# A nanobody interface with Rhodocytophaga arsenate reductase

Target, arsenate reductase from Rhodocytophaga (possibly a single domain): MDFNKDTVLIIYKGNSRSDKEGYGYASALKPHVHDIDVTKEPLTSTQIKEIADKLGVDVEALVDKESDIYKEEYTGMSFDASNWLNILSQKPGLLRTPIIFDGENGHIFESGRDVIKYGTTQKGM

Starting nanobody (VHH): QVQLQESGGGLVQPGGSLRLSCAASGSTISNYAVGWYRQVPGKERELVATINVNGGTWFADSARGRFTISRGNAKNTVYLQMNNLKPEDTAVYYCWSIRANYFNSITWGQGTQVTVSS

A model of the two together, with the target as the first chain:
Amino acid sequence: MDFNKDTVLIIYKGNSRSDKEGYGYASALKPHVHDIDVTKEPLTSTQIKEIADKLGVDVEALVDKESDIYKEEYTGMSFDASNWLNILSQKPGLLRTPIIFDGENGHIFESGRDVIKYGTTQKGM
Amino acid sequence: QVQLQESGGGLVQPGGSLRLSCAASGSTISNYAVGWYRQVPGKERELVATINVNGGTWFADSARGRFTISRGNAKNTVYLQMNNLKPEDTAVYYCWSIRANYFNSITWGQGTQVTVSS
Repeated sequence: MDFNKDTVLIIYKGNSRSDKEGYGYASALKPHVHDIDVTKEPLTSTQIKEIADKLGVDVEALVDKESDIYKEEYTGMSFDASNWLNILSQKPGLLRTPIIFDGENGHIFESGRDVIKYGTTQKGM
Repeated sequence: QVQLQESGGGLVQPGGSLRLSCAASGSTISNYAVGWYRQVPGKERELVATINVNGGTWFADSARGRFTISRGNAKNTVYLQMNNLKPEDTAVYYCWSIRANYFNSITWGQGTQVTVSS
């Protein structure tokens, strides 16, 4: 994926009202938008690993443990990074979203509404 | 430093139209992305519409098809045209701006009241 300064990269769930609001904010920030709706185009394991590396987090940090999928199918389970990459690539509903990159600087937001706070306070990565 | 002033709010009957203006001073609005929020007292803010520096637009589902957003760069103003208004559109509408590529430069307006009531 391309993490350049002129493009905002937006990783989101197109069926989420919250994520669509976050998209609205993020897409205004730069002249060019690269968006990925993971409900239509699931990320590959390679792309997920790249995202985690650019965020400086472990792959498990990308797992939405508040999602219904996690609570119903994965609560109390322990997996290594390789297993989480495979699971996330197959079940995009488990991915924490939205994820916004302003060039090399990325952030995982708890809700789309929080993306505006990033714009006002400059959350550093 | 850009300063923003909203205008064009008011009382309107359901099905009516209003055009909100976000007039900029102190800087040229064409260098900024602009958006509109609305706030109902006691409720969370809702992002309604945005326009980026290239003219790309975004609308919330609640506004899509009824609202349009446009730039009047010669007048240093951004407009929100609101058609087929519904009581649910009643809120204080705020514009905001952010300079492209500068996350920490956001500026907020003071708000304009829109009331949709029969």

The site centred on a target helix carrying Glu21, Gly24, Tyr25, Ala28 and Leu29, the following loop with Lys30 and Pro31, and a second helix around Ile116. The nanobody's binding loops (CDRs) gathered around the first helix and its surroundings, while framework residues Glu44, Glu46 and Asp61 formed salt bridges with target Arg113, Arg17 and Lys20, respectively.

All structures and outcomes described here were computed, and none was measured in an experiment. Numbering is sequential along each chain and follows no antibody scheme. Each step made a swap in the parent sequence, meaning the best design up to that point, and was judged against it.

## The CDRs around target Ala28 and Pro31

The first step was Ala33→Leu in CDR1, where the alanine's methyl group rested against target Ala28. It was predicted to be strongly deleterious. No reliable bound arrangement emerged, perhaps because leucine needed more room than this close approach to the helix allowed.

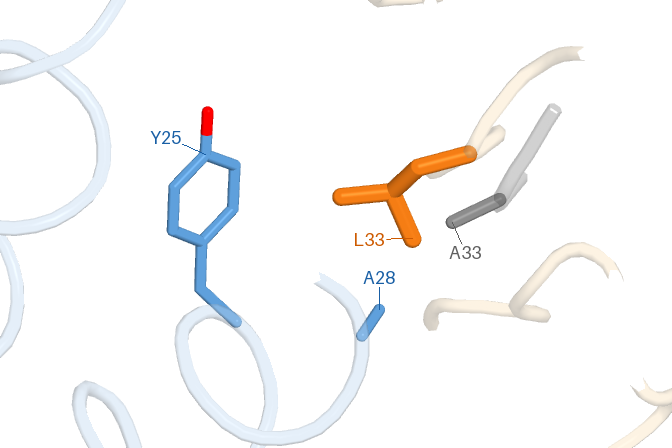
Ala33→Leu beside target Tyr25 and Ala28, with the old side chain in gray, the new one in orange and target residues in blue. Dashes in these pictures mark polar contacts in a single prediction; the text follows the consensus of the predictions, so the two can differ.

In CDR3, Ala100→Trp replaced a residue that only grazed target Leu29. This swap was predicted to be beneficial and entered the parent sequence. Tryptophan lay against target Pro31, which binder Val53 ceased to touch. Binder Asn52 gained hydrogen bonds to the backbone of target Ser27 and Lys30, and binder Trp96 reached target Ile116. Aromatic faces pair well with proline rings, which may explain the gain.

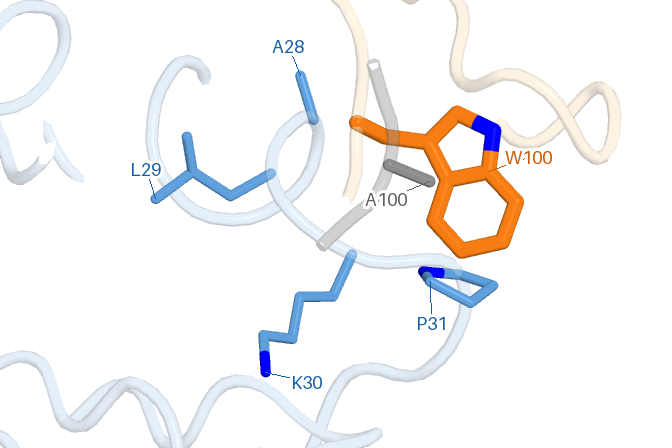
Ala100→Trp with target Ala28, Leu29, Lys30 and Pro31.

## CDR2 along the first helix

Thr50→Ala shortened a CDR2 side chain that leaned on target Ala28. The prediction was strongly deleterious, and the nanobody could not be placed with confidence. Removing threonine's hydroxyl and methyl groups may have left a gap against the helix.

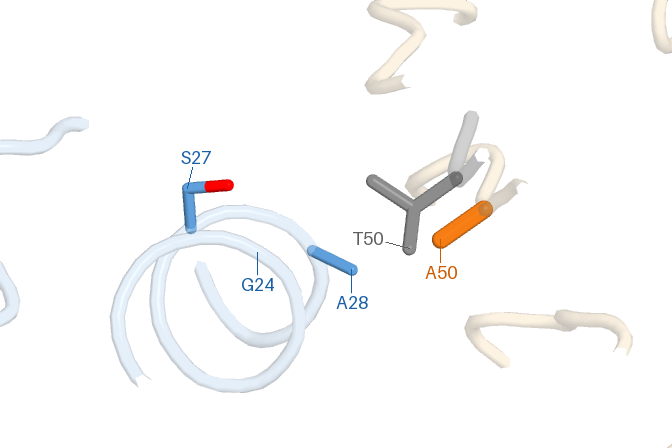
Thr50→Ala with target Gly24, Ser27 and Ala28.

Thr50→Gln put a longer polar side chain at the same contact with target Ala28. It too was predicted to be highly deleterious, with no dependable model of the complex. Since both shortening and lengthening hurt, the position probably required a particular shape.

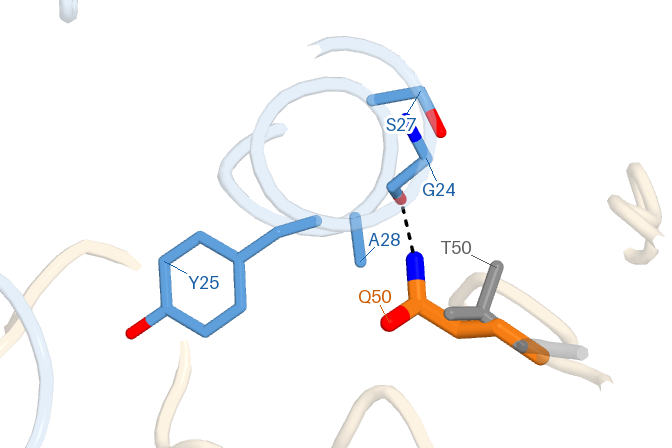
Thr50→Gln beside target Gly24, Tyr25, Ser27 and Ala28.

Thr50→Asn exchanged the threonine against target Ala28 for an amide closer to it in size. Again the predicted effect was strongly deleterious. Asparagine hydrogen-bonded to the backbone of target Gly24, and binder Val53 and Trp100 gained loop contacts. However, binder Leu47 lost its backbone hydrogen bond to target Glu21, while binder Glu44 and Trp96 lost packing against target Arg113 and Ile116. The new bond may have come at the cost of shifting the whole nanobody.

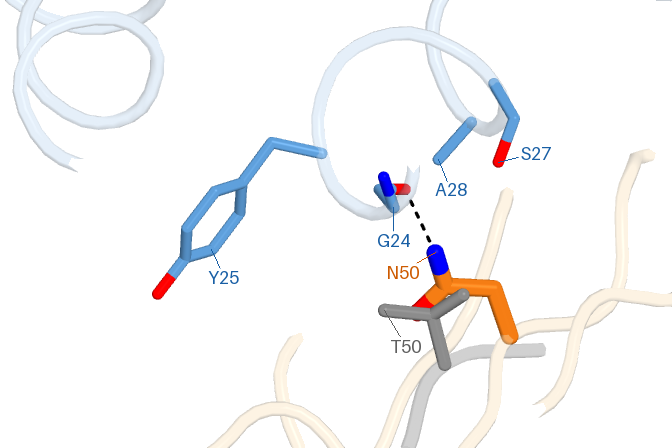
Thr50→Asn beside target Gly24, Tyr25, Ser27 and Ala28.

Nearby, Asn52→Ala removed the amide that bonded to the backbone of target Ser27 and Lys30. A large deleterious effect was predicted. Alanine touched target Ala28, but its side chain could not hydrogen-bond, and binder Asn54 lost its packing against target Pro31. The amide had probably anchored CDR2 at the helix end, where backbone groups often lack partners.

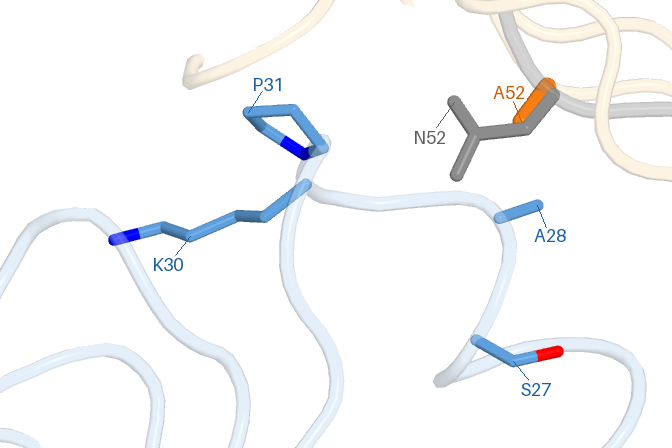
Asn52→Ala with target Ser27, Ala28, Lys30 and Pro31.

## CDR3 and CDR1 facing target Ala28 and Leu29

Ile98→Val trimmed a carbon from a CDR3 residue in contact with target Leu29. The swap was predicted to be deleterious. Valine only brushed that leucine, suggesting that reach mattered even between such similar hydrophobic residues.

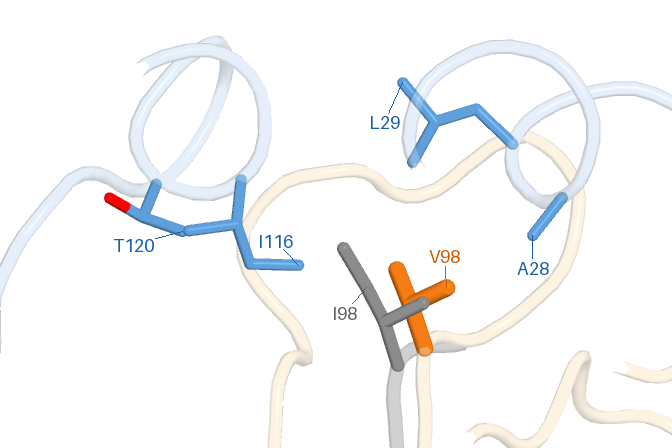
Ile98→Val among target Ala28, Leu29, Ile116 and Thr120.

Back in CDR1, Ala33→Val added a branch to the side chain touching target Ala28. This was predicted to be severely deleterious and yielded no trustworthy placement. Valine branches right beside the backbone, so its bulk was probably hard to turn away from the helix.

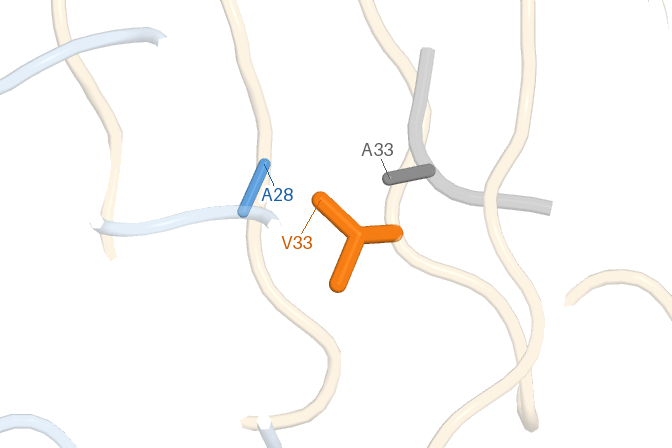
Ala33→Val opposite target Ala28.

Ala33→Ile set a longer branched residue at that same Ala28 contact. Strongly deleterious was again the prediction, and the binding geometry remained unresolved. Together with leucine and valine, this pointed to a size limit that extra hydrophobic surface could not offset.

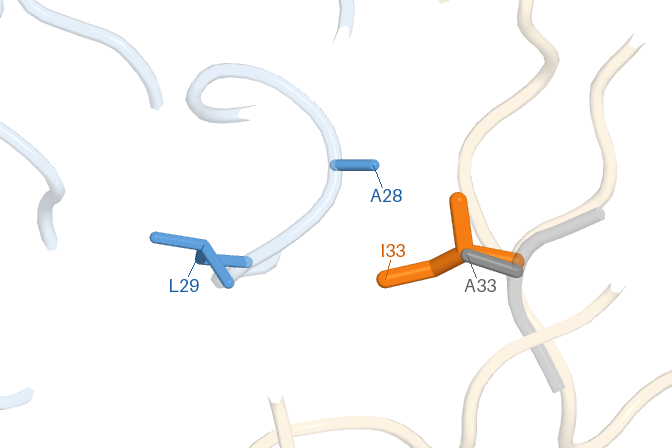
Ala33→Ile opposite target Ala28 and Leu29.

## CDR3 between the two helices

Ile106→Phe changed a CDR3 residue that sat against target Ile116. Predicted to be beneficial, it joined Trp100 in the parent sequence. The ring kept Ile116 and also reached target Leu29, while binder Trp100 gained contact with target Lys30. Phenylalanine likely helped by bridging nonpolar side chains from both helices.

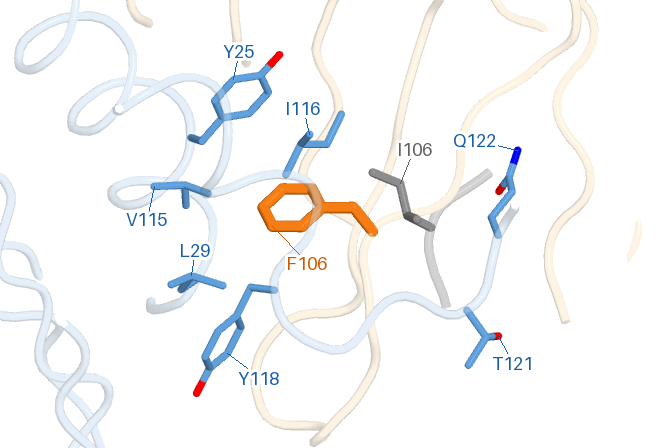
Ile106→Phe amid target Tyr25, Leu29, Val115, Ile116 and Tyr118.

Phe106→Leu then replaced the ring spanning target Leu29 and Ile116 with an aliphatic group. The predicted effect was neutral, so phenylalanine stayed. Leucine touched target Ile116 and Thr120, and binder Ile98 met target Gly119, although binder Arg45 lost a hydrogen bond to the backbone of target Arg113. The alternative packing apparently compensated, so neither a ring nor the bridge to Leu29 seemed essential.

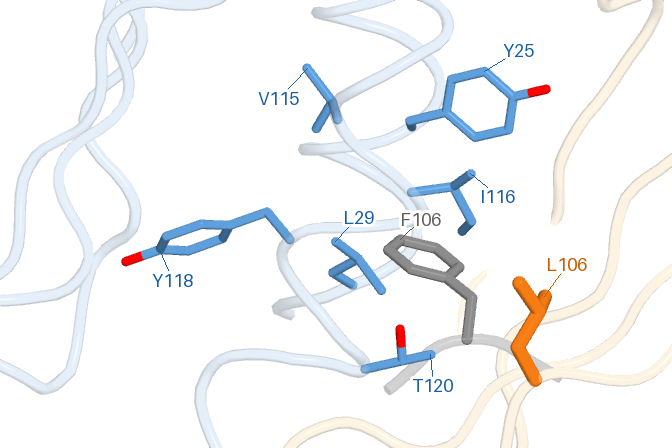
Phe106→Leu amid target Tyr25, Leu29, Ile116 and Thr120.

Next door, Ser105→Tyr enlarged a residue that skimmed target Tyr118, Gly119 and Thr120. It was predicted to be deleterious. Tyrosine found no lasting partner on the target, though binder Phe106 picked up target Gly119. These contacts did not clearly explain the decline.

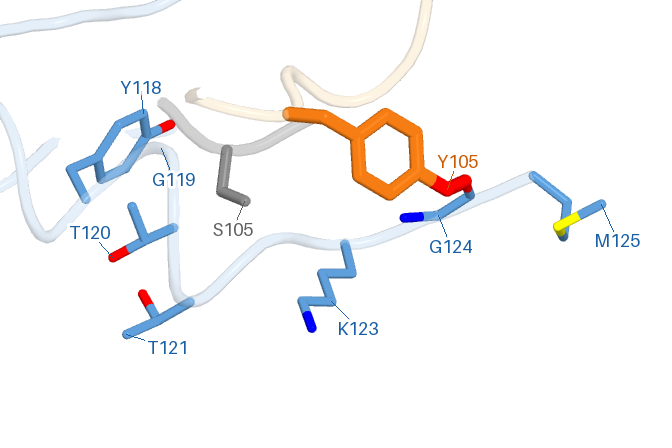
Ser105→Tyr near target loop residues including Tyr118, Gly119 and Thr120.

Ile98→Arg introduced a long, charged side chain where isoleucine, in this parent sequence, touched target Ala28. The swap was predicted to be neutral and was not kept. Arginine lay along target Leu29 and hydrogen-bonded to the backbone of target Ile116 and Tyr118. Binder Asn104 gained bonds to the backbone of target Gly119 and Thr121, while binder Trp96 lost target Ile116. The cost of partly burying a charge may have cancelled the added bonds.

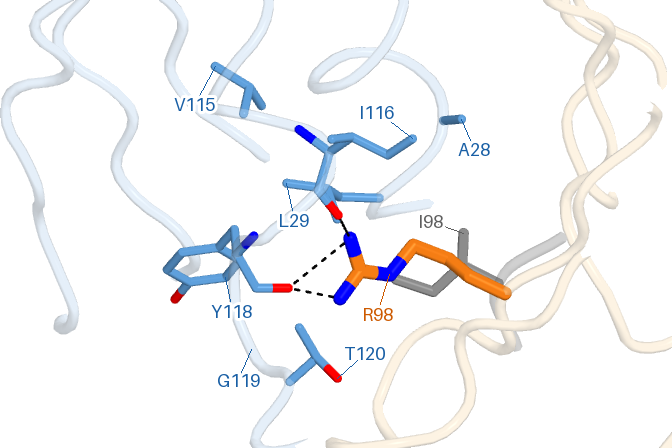
Ile98→Arg with target Ala28, Leu29, Ile116 and Tyr118.

## CDR2 and CDR1 against the helix face

Thr50→Gln was repeated in the parent sequence carrying Phe106, where threonine only lightly met target Gly24 and Ser27. The prediction remained strongly deleterious, without a credible bound arrangement. Even a lightly touching residue can evidently matter, perhaps because it fits a confined space or supports its own loop.

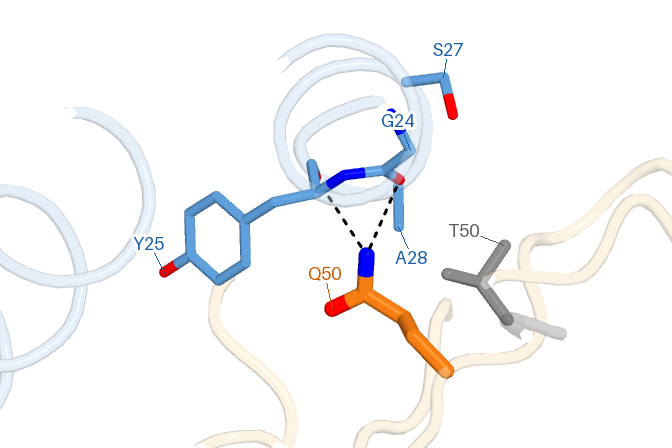
Thr50→Gln facing target Gly24, Tyr25, Ser27 and Ala28.

Ala33→Gly removed the methyl group resting on target Ala28. This was predicted to be beneficial, and glycine was carried forward. It scarcely touched Ala28, but binder Thr50, Val53 and Phe103 gained packing against target Gly24, Pro31 and Leu29, respectively, while binder Asn52 lost its bond to target Ser27. Less bulk probably let the surrounding loops settle closer, consistent with the results for larger residues.

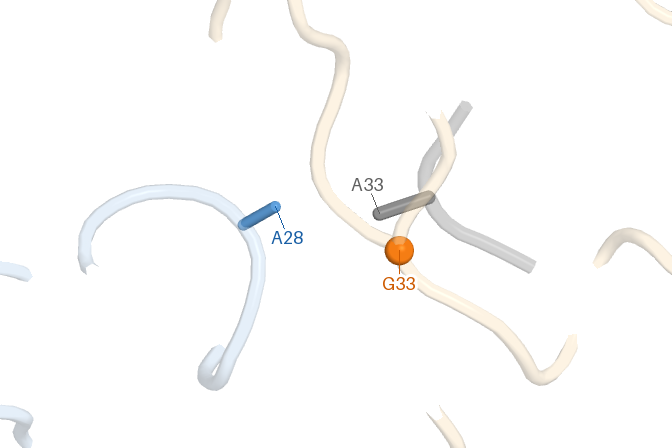
Ala33→Gly next to target Ala28.

Gly33→Pro placed a rigid ring where glycine had hardly reached target Ala28. A strongly deleterious result was predicted, and no convincing complex formed in the model. Proline restored bulk and restricted the backbone, and either could have spoiled the fit.

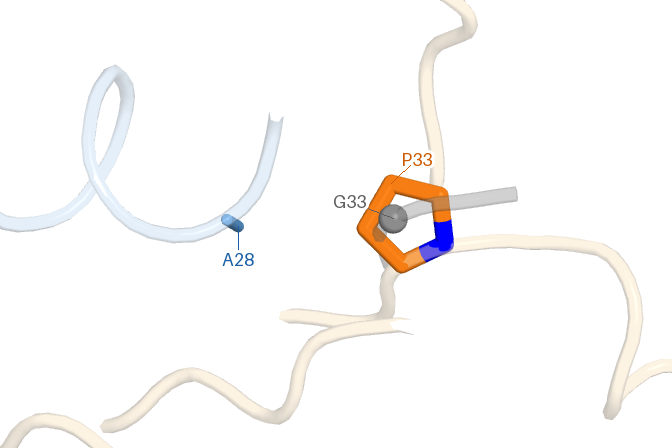
Gly33→Pro next to target Ala28.

## The nonpolar patch around target Ile116

Phe106→Gln substituted an amide for a ring that now nestled among target Tyr25, Leu29, Val115 and Ile116. The change was predicted to be deleterious. Glutamine touched target Ile116 and Thr120 and hydrogen-bonded to the latter. Binder Tyr37 lost target Ile116 and Met125, and binder Arg45 lost its bond to target Arg113. Given that leucine had been tolerated, polarity in a nonpolar patch was a likely cause.

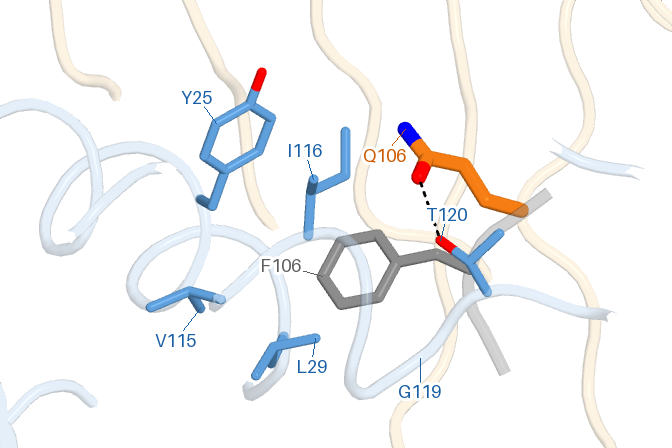
Phe106→Gln among target Tyr25, Leu29, Val115, Ile116 and Thr120.

Phe106→Pro took the same ring out of that patch in favor of a compact, cyclic residue. This was also predicted to be deleterious. Proline touched only target Thr120; binder Tyr37 and Arg45 lost target Met125, and binder Glu44 lost packing against target Arg113. Proline was probably too short to fill the patch and may have bent CDR3.

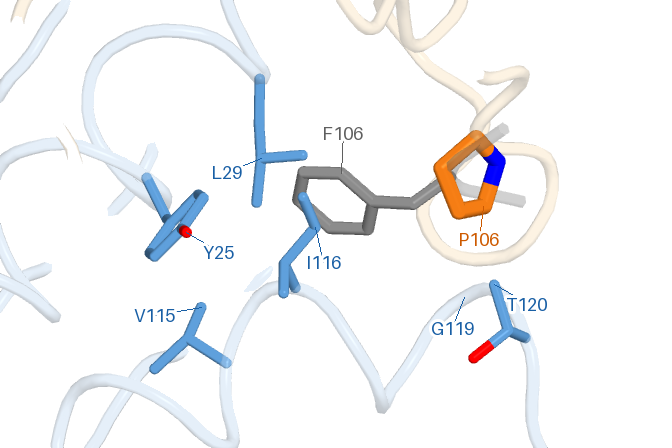
Phe106→Pro among target Tyr25, Leu29, Val115, Ile116 and Thr120.

## The interface as a whole

The best design carried Ala33→Gly/Ala100→Trp/Ile106→Phe. Together these swaps were predicted to be strongly beneficial relative to the start, and the interface was modelled with confidence.

Final sequence: QVQLQESGGGLVQPGGSLRLSCAASGSTISNYGVGWYRQVPGKERELVATINVNGGTWFADSARGRFTISRGNAKNTVYLQMNNLKPEDTAVYYCWSIRWNYFNSFTWGQGTQVTVSS

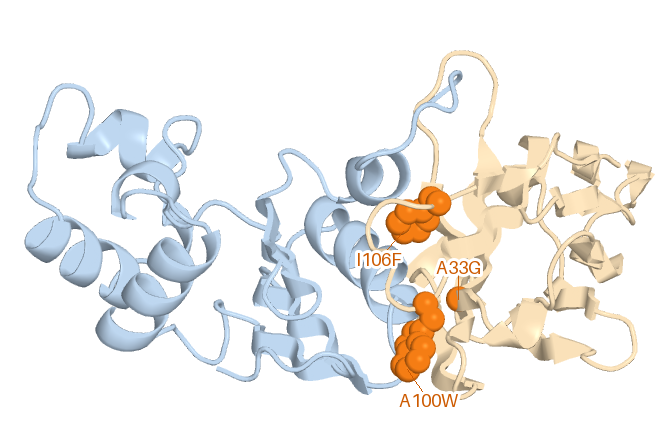
The final complex, with the target in pale blue, the binder in pale orange and the changed side chains as orange spheres.

The predictions favored a close fit over the helix bearing target Gly24 and Ala28. On the binder, that meant glycine at 33, threonine at 50 and an asparagine at 52 able to bond to the target backbone. They favored larger nonpolar groups around this core: tryptophan at 100 against target Lys30 and Pro31, and phenylalanine at 106 between the helices, with leucine a comparable option. Position 98 appeared to need reach, supplied by isoleucine or arginine.

The framework added the salt bridges, Leu47 against the first helix, and Tyr37 and Trp108 against target Ile116 and Met125, though no swap tested these residues. The predictions argued against anything larger than alanine at 33, alanine or an amide at 50, alanine at 52, valine at 98, tyrosine at 105, and glutamine or proline at 106. Overall, they favored matching each side chain to the available space over simply adding hydrogen bonds.